User: The target is a DUF2185 domain-containing protein from Sphingobium terrigena.

Target sequence: MSWIFDQAPNVACIADRSIMDGRPVLTVAHYEDDHSWAFLDGSLFDPADALVVAMSEVVDRHPDLAEVADLPSGWSATRIAKGQPWLRLKDE

Starting antibody Fv: VH: EVQLVESGGGLVQPGGSLRLSCAASGFTYNQYSYHWVRQAPGKGLEWVASIASGGGKIYYADSVKGRFTISADTSKNTAYLQMNSLRAEDTAVYYCARVRFFPKYLRPYWGQGTLVTVSS VL: DIQMTQSPSSLSASVGDRVTITCRASQSISIFLAWYQQKPGKAPKLLIYSASTPQSGVPSRFSGSRSGTDFTLTISSLQPEDFATYYCQQYLSSPRTFGQGTKVEIK

A model of the two together, with the target as the first chain:
Amino acid sequence: MSWIFDQAPNVACIADRSIMDGRPVLTVAHYEDDHSWAFLDGSLFDPADALVVAMSEVVDRHPDLAEVADLPSGWSATRIAKGQPWLRLKDE
Amino acid sequence: EVQLVESGGGLVQPGGSLRLSCAASGFTYNQYSYHWVRQAPGKGLEWVASIASGGGKIYYADSVKGRFTISADTSKNTAYLQMNSLRAEDTAVYYCARVRFFPKYLRPYWGQGTLVTVSS
Amino acid sequence: DIQMTQSPSSLSASVGDRVTITCRASQSISIFLAWYQQKPGKAPKLLIYSASTPQSGVPSRFSGSRSGTDFTLTISSLQPEDFATYYCQQYLSSPRTFGQGTKVEIK
């Protein structure tokens, strides 16, 4: 399978500790200023629980993130649960 | 338009109970957290409790742990704070805040507050 | 728990003055510091998050800065609507904590 994100597999992203431990990704942000990505379980988030990991570490664990690989910079996507539709919103 | 409305405040004797509600409307996103923040008369802000929108992750301030319970009902877009064993020092305006948080952004919305008075 | 020590507790200033309010965190909080404005009888309003990023719609006279665990809110030219109480809050980790507040009064 080819890599379809705008950042290379070895580029750093922000991940919630919970999604690295197997919980589904429910919130994705693609930042306009530096094109970095954040992947969260979508709920109460303390930055102290964030990890900085390679894009591939997250995407390999969560292959359904392909559904939002085309999310433009400056946008975020949220869903209620794994397998449910993403709601996309432009971050202003 | 986005709106948060707190209700359920009032006068109660020490040892009594109250349940606060925070009704949300007009929001366009489905992942967020609720927070209760209180302010005693003439005093500063004190964080009380937080809950994820789906109800999983919950935190309490030590001053209320074991006495207060935060909950959320996503079908009603409402958060609750059940307050038991109330004490005079719990007297405050209680604000509900709904926060959409991303690592680079903080998007809080606040209600108008509801007054809780604990007095004999 | 992370304590936020805010100073001064109050100040008096005239319209047009430059006002500076500081907070110190008891341990590193990186950039996870917010500044709130609160007027009597109203809920707090977010001014600055991530130490220095203004919230949308916040006037440009409000700015924030960080040096290590020291954080500063600056109002470059105080306006009549700026008389209020200001709070810092760390949001690195729970329990999230506020400074004790700074009341800005008209001289």

Expert: All structures and outcomes here are computed predictions, not experimental measurements.

User: The first round changes G to R at HC position 55 and F to Y at LC position 32, numbering each chain sequentially and leaving target residues unprefixed. HC G55 has no stable contact, and LC F32 rests on P47. What happens?

Expert: The design is predicted to bind better and becomes the template. LC Y32 keeps the P47 contact, while HC R55 reaches R23. The added packing may outweigh the repulsion between the arginines, but either mutation could be responsible.

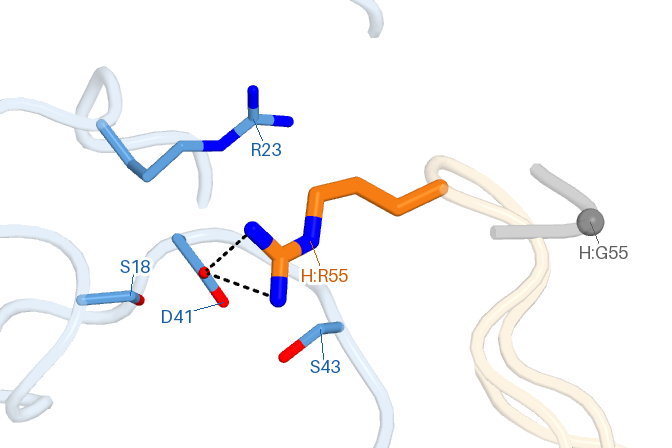
G to R at HC position 55 near R23 and D41, with the old side chain gray, the new orange and target residues blue. Throughout, dashed lines are the polar contacts of just the one model drawn; some don't hold up in repeat predictions, and the text doesn't count them.

User: What about F to Y at HC position 101 and K to R at HC position 104? The phenylalanine covers L40, G42, L44 and F45; the lysine touches Y31 and forms salt bridges with D33 and D34.

Expert: Predicted affinity is far lower. No reliable pose emerges, so contacts cannot explain why such conservative mutations cost so much.

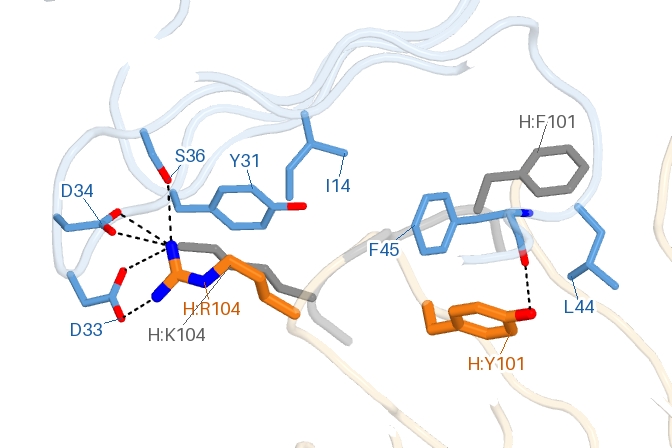
HC Y101 and HC R104 mutations, with Y31, D33, D34, L44 and F45.

User: Next come F to W at HC position 102, which touches S76, and S to Y at LC position 93, which grazes D46 and A48.

Expert: This pair is predicted to bind much worse. Both side chains grow, so crowding is possible, but the pose is too uncertain to tell.

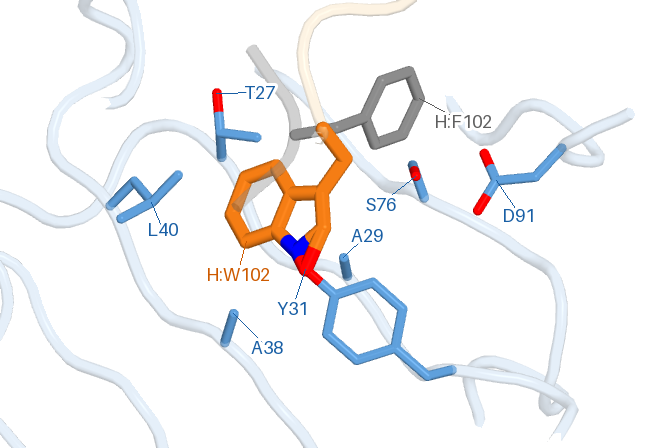
F to W at HC position 102, with A29, Y31 and S76.

User: And Q to D at HC position 31, L to W at LC position 92 and R to L at LC position 96? The glutamine touches L26. The leucine contacts P47 and A48, sharing a backbone hydrogen bond with A48. The arginine bonds to F45's backbone and pairs with D46.

Expert: They are predicted to diminish binding sharply. The complex cannot be placed confidently; a more negative binder may suit this acidic surface poorly.

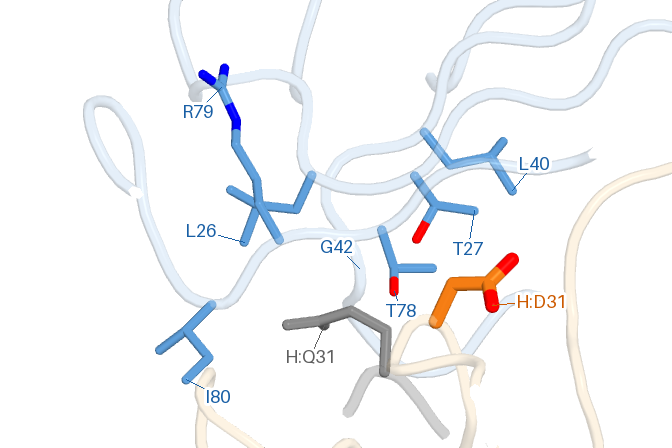
Q to D at HC position 31, with L26, T78 and R79.

User: Consider Y to V at HC position 29, F to S at HC position 101 and Y to F at LC position 32. The old residues touch L89, the patch around L44, and P47, respectively.

Expert: Predicted affinity is much lower. HC V29 meets L87 and L89, and LC F32 meets F45 and P47, but HC S101 only brushes F45. Hydrogen bonds to T78 and A48 also vanish, so the combined losses probably outweigh the gains.

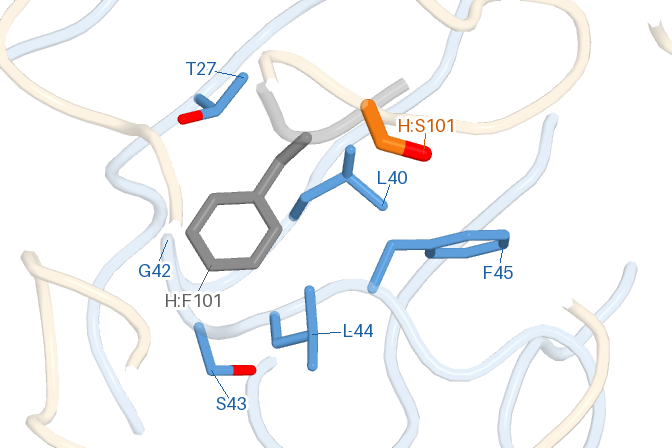
F to S at HC position 101, with L40, L44 and F45.

User: How about S to F at HC position 33 and R to E at HC position 100? The serine has no lasting contact; the arginine bonds to S76 and pairs with D91.

Expert: The variant is predicted to bind far worse. It has no dependable pose, though glutamate near D91 could be repelled.

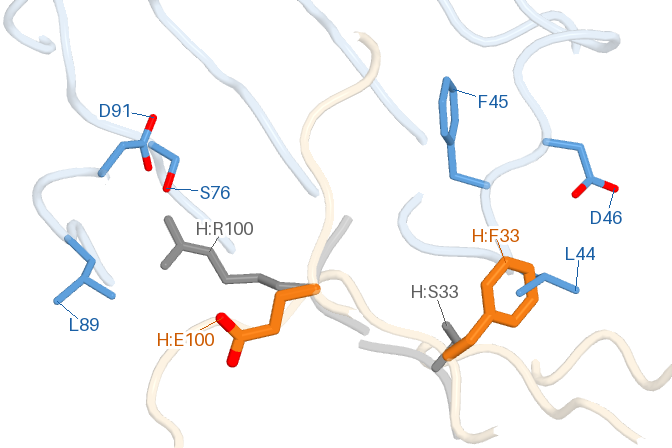
HC F33 and HC E100 mutations, with F45, S76 and D91.

User: This round has Q to L at HC position 31, beside L26, and K to F at HC position 104, beside Y31, D33 and D34.

Expert: It is predicted to bind worse. The pose shifts, putting HC L31 against T27 and L40, and HC F104 against I14 and S36. Losing the lysine's salt bridges plausibly removes an anchor.

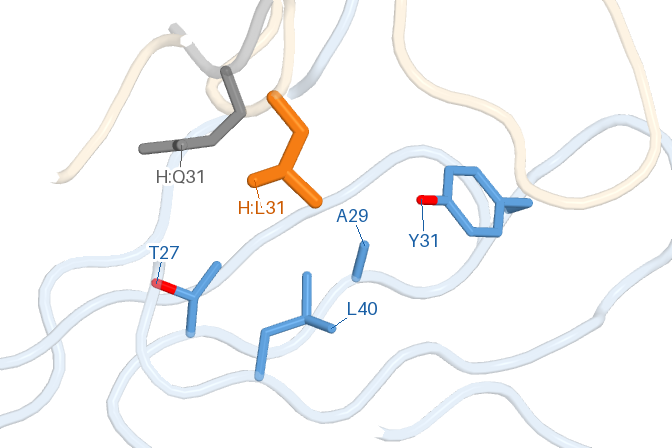
Q to L at HC position 31, with T27 and L40.

User: What of R to K at HC position 55, L to R at LC position 92 and R to K at LC position 96? These currently contact R23, P47 and A48, and F45 and D46, respectively.

Expert: Predicted affinity is far lower. HC K55 pairs with D41 and LC K96 with D46, while LC R92 touches A48. Hydrogen bonds to the F45 and A48 backbones disappear along with the leucine's P47 packing, which the new salt bridge apparently cannot offset.

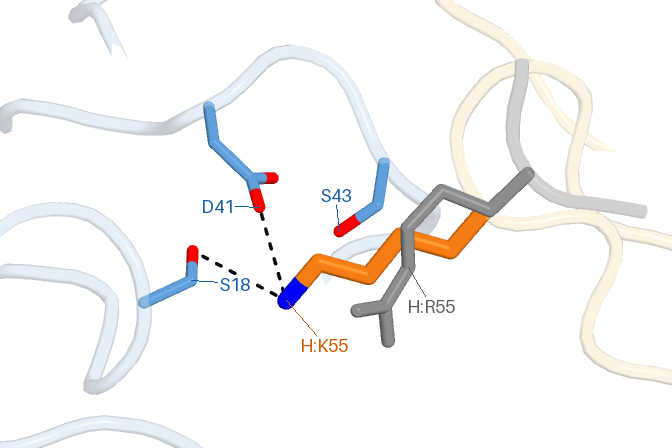
R to K at HC position 55, with D41 and S43.

User: Take S to K at HC position 33, R to K at HC position 100 and F to L at HC position 101. The serine lacks a steady partner, the arginine holds S76 and D91, and the phenylalanine covers the L44 patch.

Expert: These are predicted to diminish binding. HC K33 bonds to F45's backbone and HC K100 retains D91, but the S76 bond goes and HC L101 only skims the patch. A looser fit may be the cause.

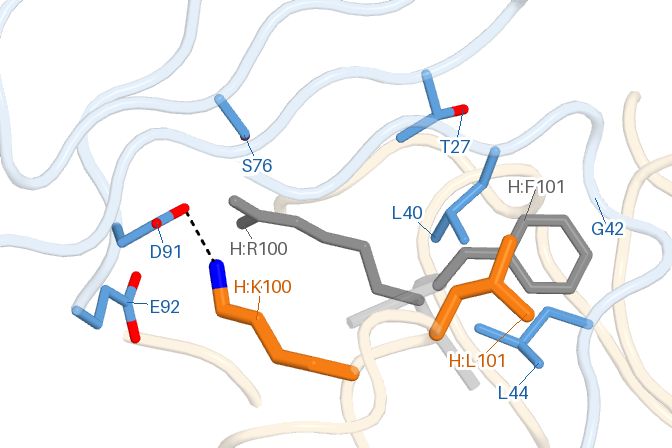
HC K100 and HC L101 mutations, with L40, L44, S76 and D91.

User: And A to N at HC position 52, K to R at HC position 104 and L to S at LC position 92? The alanine touches S43, the lysine Y31, D33 and D34, and the leucine P47 and A48.

Expert: The combination is predicted to bind much worse, and its pose is unsettled. HC R104 recurs in a steep loss, which is suggestive but does not isolate it.

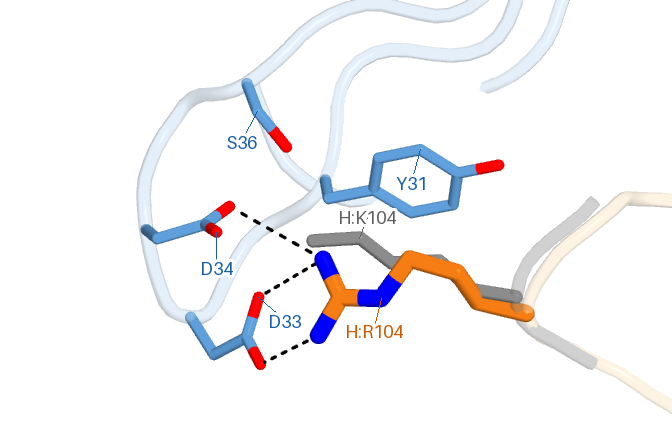
K to R at HC position 104, with Y31, D33 and D34.

User: Next are Y to F at HC position 59, Y to G at HC position 105 and S to R at LC position 94. HC Y59 has no stable contact, HC Y105 touches Y31, and LC S94 hydrogen-bonds to D46.

Expert: Predicted affinity is lower. LC R94 gains salt bridges to D46 and D49, but neither new HC residue engages the target. The pose shifts and loses a T78 hydrogen bond, perhaps because glycine loosens the loop.

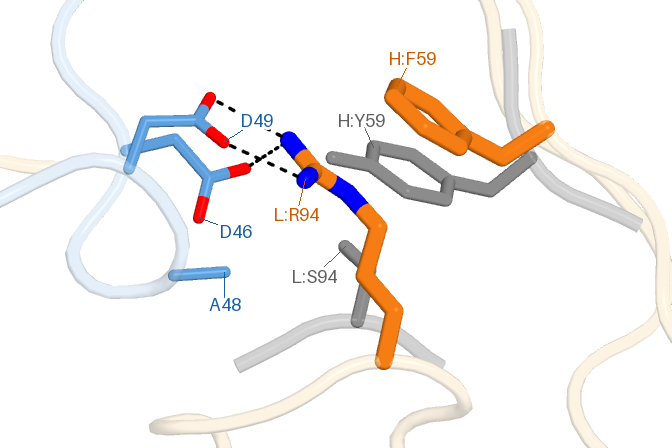
LC R94 and HC F59 mutations, with D46, A48 and D49.

User: What about R to F at HC position 100, F to E at HC position 101 and F to S at HC position 102? The first holds S76 and D91, the second the L44 patch, and the third S76.

Expert: Together they are predicted to boost binding greatly, giving a new template. HC F100 lies across T27, S76 and T78, HC E101 touches L44, and HC S102 hydrogen-bonds to Y31. Although LC hydrogen bonds to A48 and D46 are lost, the HC loop probably seats better with its aromatic ring relocated. No single mutation can take the credit.

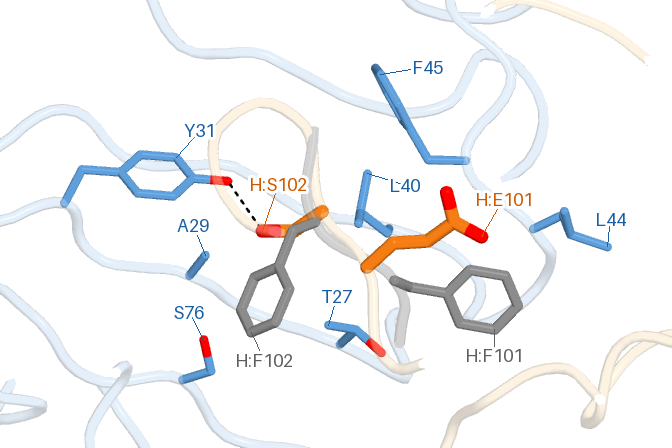
HC E101 and HC S102 mutations, with Y31, L44 and S76.

User: How do A to N at HC position 52 and K to R at HC position 104 fare? The alanine now touches L44; the lysine engages Y31, D33 and D34.

Expert: Predicted affinity is far lower, with no trustworthy pose. Arginine's broader tip may fit poorly by the aspartates, though the asparagine could also crowd L44.

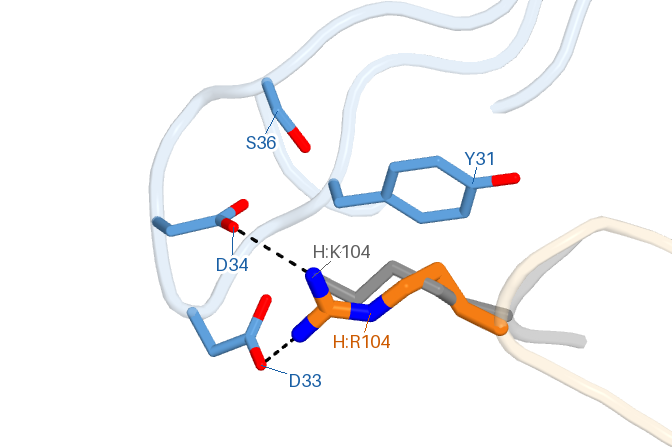
K to R at HC position 104, with D33, D34 and S36.

User: Consider Q to L at HC position 31, E to W at HC position 101 and P to M at HC position 103. The glutamine contacts L26, G42, T78 and R79's backbone, the glutamate L44, and the proline I14, Y31, A38, L40 and F45.

Expert: This set is predicted to bind much worse. HC L31 meets L26, D41 and G42, HC W101 meets F45 and P47, and HC M103 meets I14, P47 and A50. Losing proline's snug fit and glutamine's hydrogen bond may outweigh the added hydrophobic bulk.

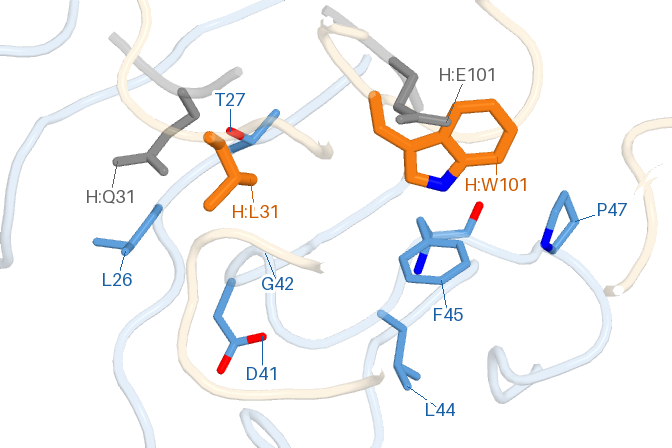
HC L31 and HC W101 mutations, with L26, G42, F45 and P47.

User: And Y to F at HC position 29, which rests on L89, with R to H at LC position 96, now only grazing L44 and F45?

Expert: They are predicted to diminish binding greatly. The pose is uncertain, and the old contacts do not explain so large a drop.

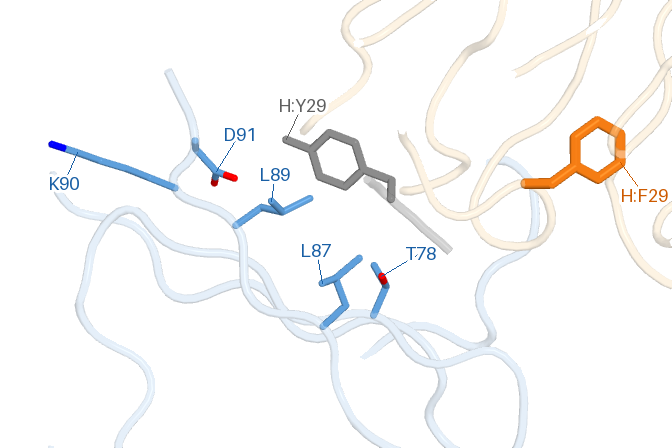
Y to F at HC position 29, with L87 and L89.

User: What about Y to M at HC position 59, E to N at HC position 101 and L to I at LC position 92? Both HC residues touch L44, and the leucine touches P47.

Expert: Predicted affinity is much lower. HC N101 bonds to S43's backbone and LC I92 to A48's, but HC M59 scarcely reaches L44, and HC Y105 releases E92. Those losses may dominate.

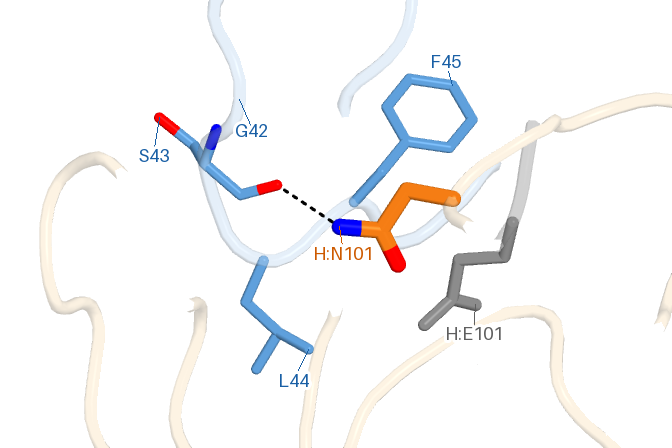
E to N at HC position 101, with S43 and L44.

User: Which design is best overall, and what does this target want?

Expert: The template from round twelve, which also carries both mutations from round one, is predicted to bind far better than the start: VH: EVQLVESGGGLVQPGGSLRLSCAASGFTYNQYSYHWVRQAPGKGLEWVASIASGRGKIYYADSVKGRFTISADTSKNTAYLQMNSLRAEDTAVYYCARVFESPKYLRPYWGQGTLVTVSS VL: DIQMTQSPSSLSASVGDRVTITCRASQSISIYLAWYQQKPGKAPKLLIYSASTPQSGVPSRFSGSRSGTDFTLTISSLQPEDFATYYCQQYLSSPRTFGQGTKVEIK

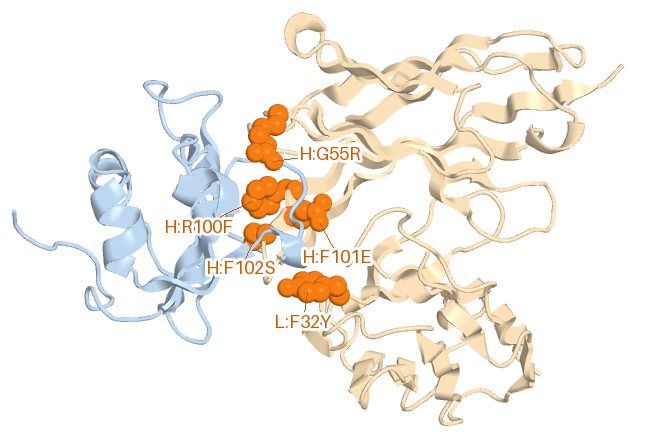
The whole final complex, with the target pale blue, the binder pale orange and mutated side chains as orange spheres.

The predictions favor an interface centered on the third HC loop: an aromatic HC F100 over T27, S76 and T78, HC E101 against L44, a small polar HC S102 bonding to Y31, a compact HC P103 in the hydrophobic pocket, and HC K104 pairing with D33 and D34. Around it, HC Y29 covers L89, the amides HC N30 and HC Q31 engage T78 and R79, and the basic HC R55 and HC K57 meet D41 and D49. LC Y32 and LC L92 supply packing against P47.

They disfavor replacing HC K104, even with arginine, enlarging HC positions 102 or 103, and replacing HC Y29, HC Q31, LC L92 or LC R96. Because these mutations always come in combinations, each caution remains an inference.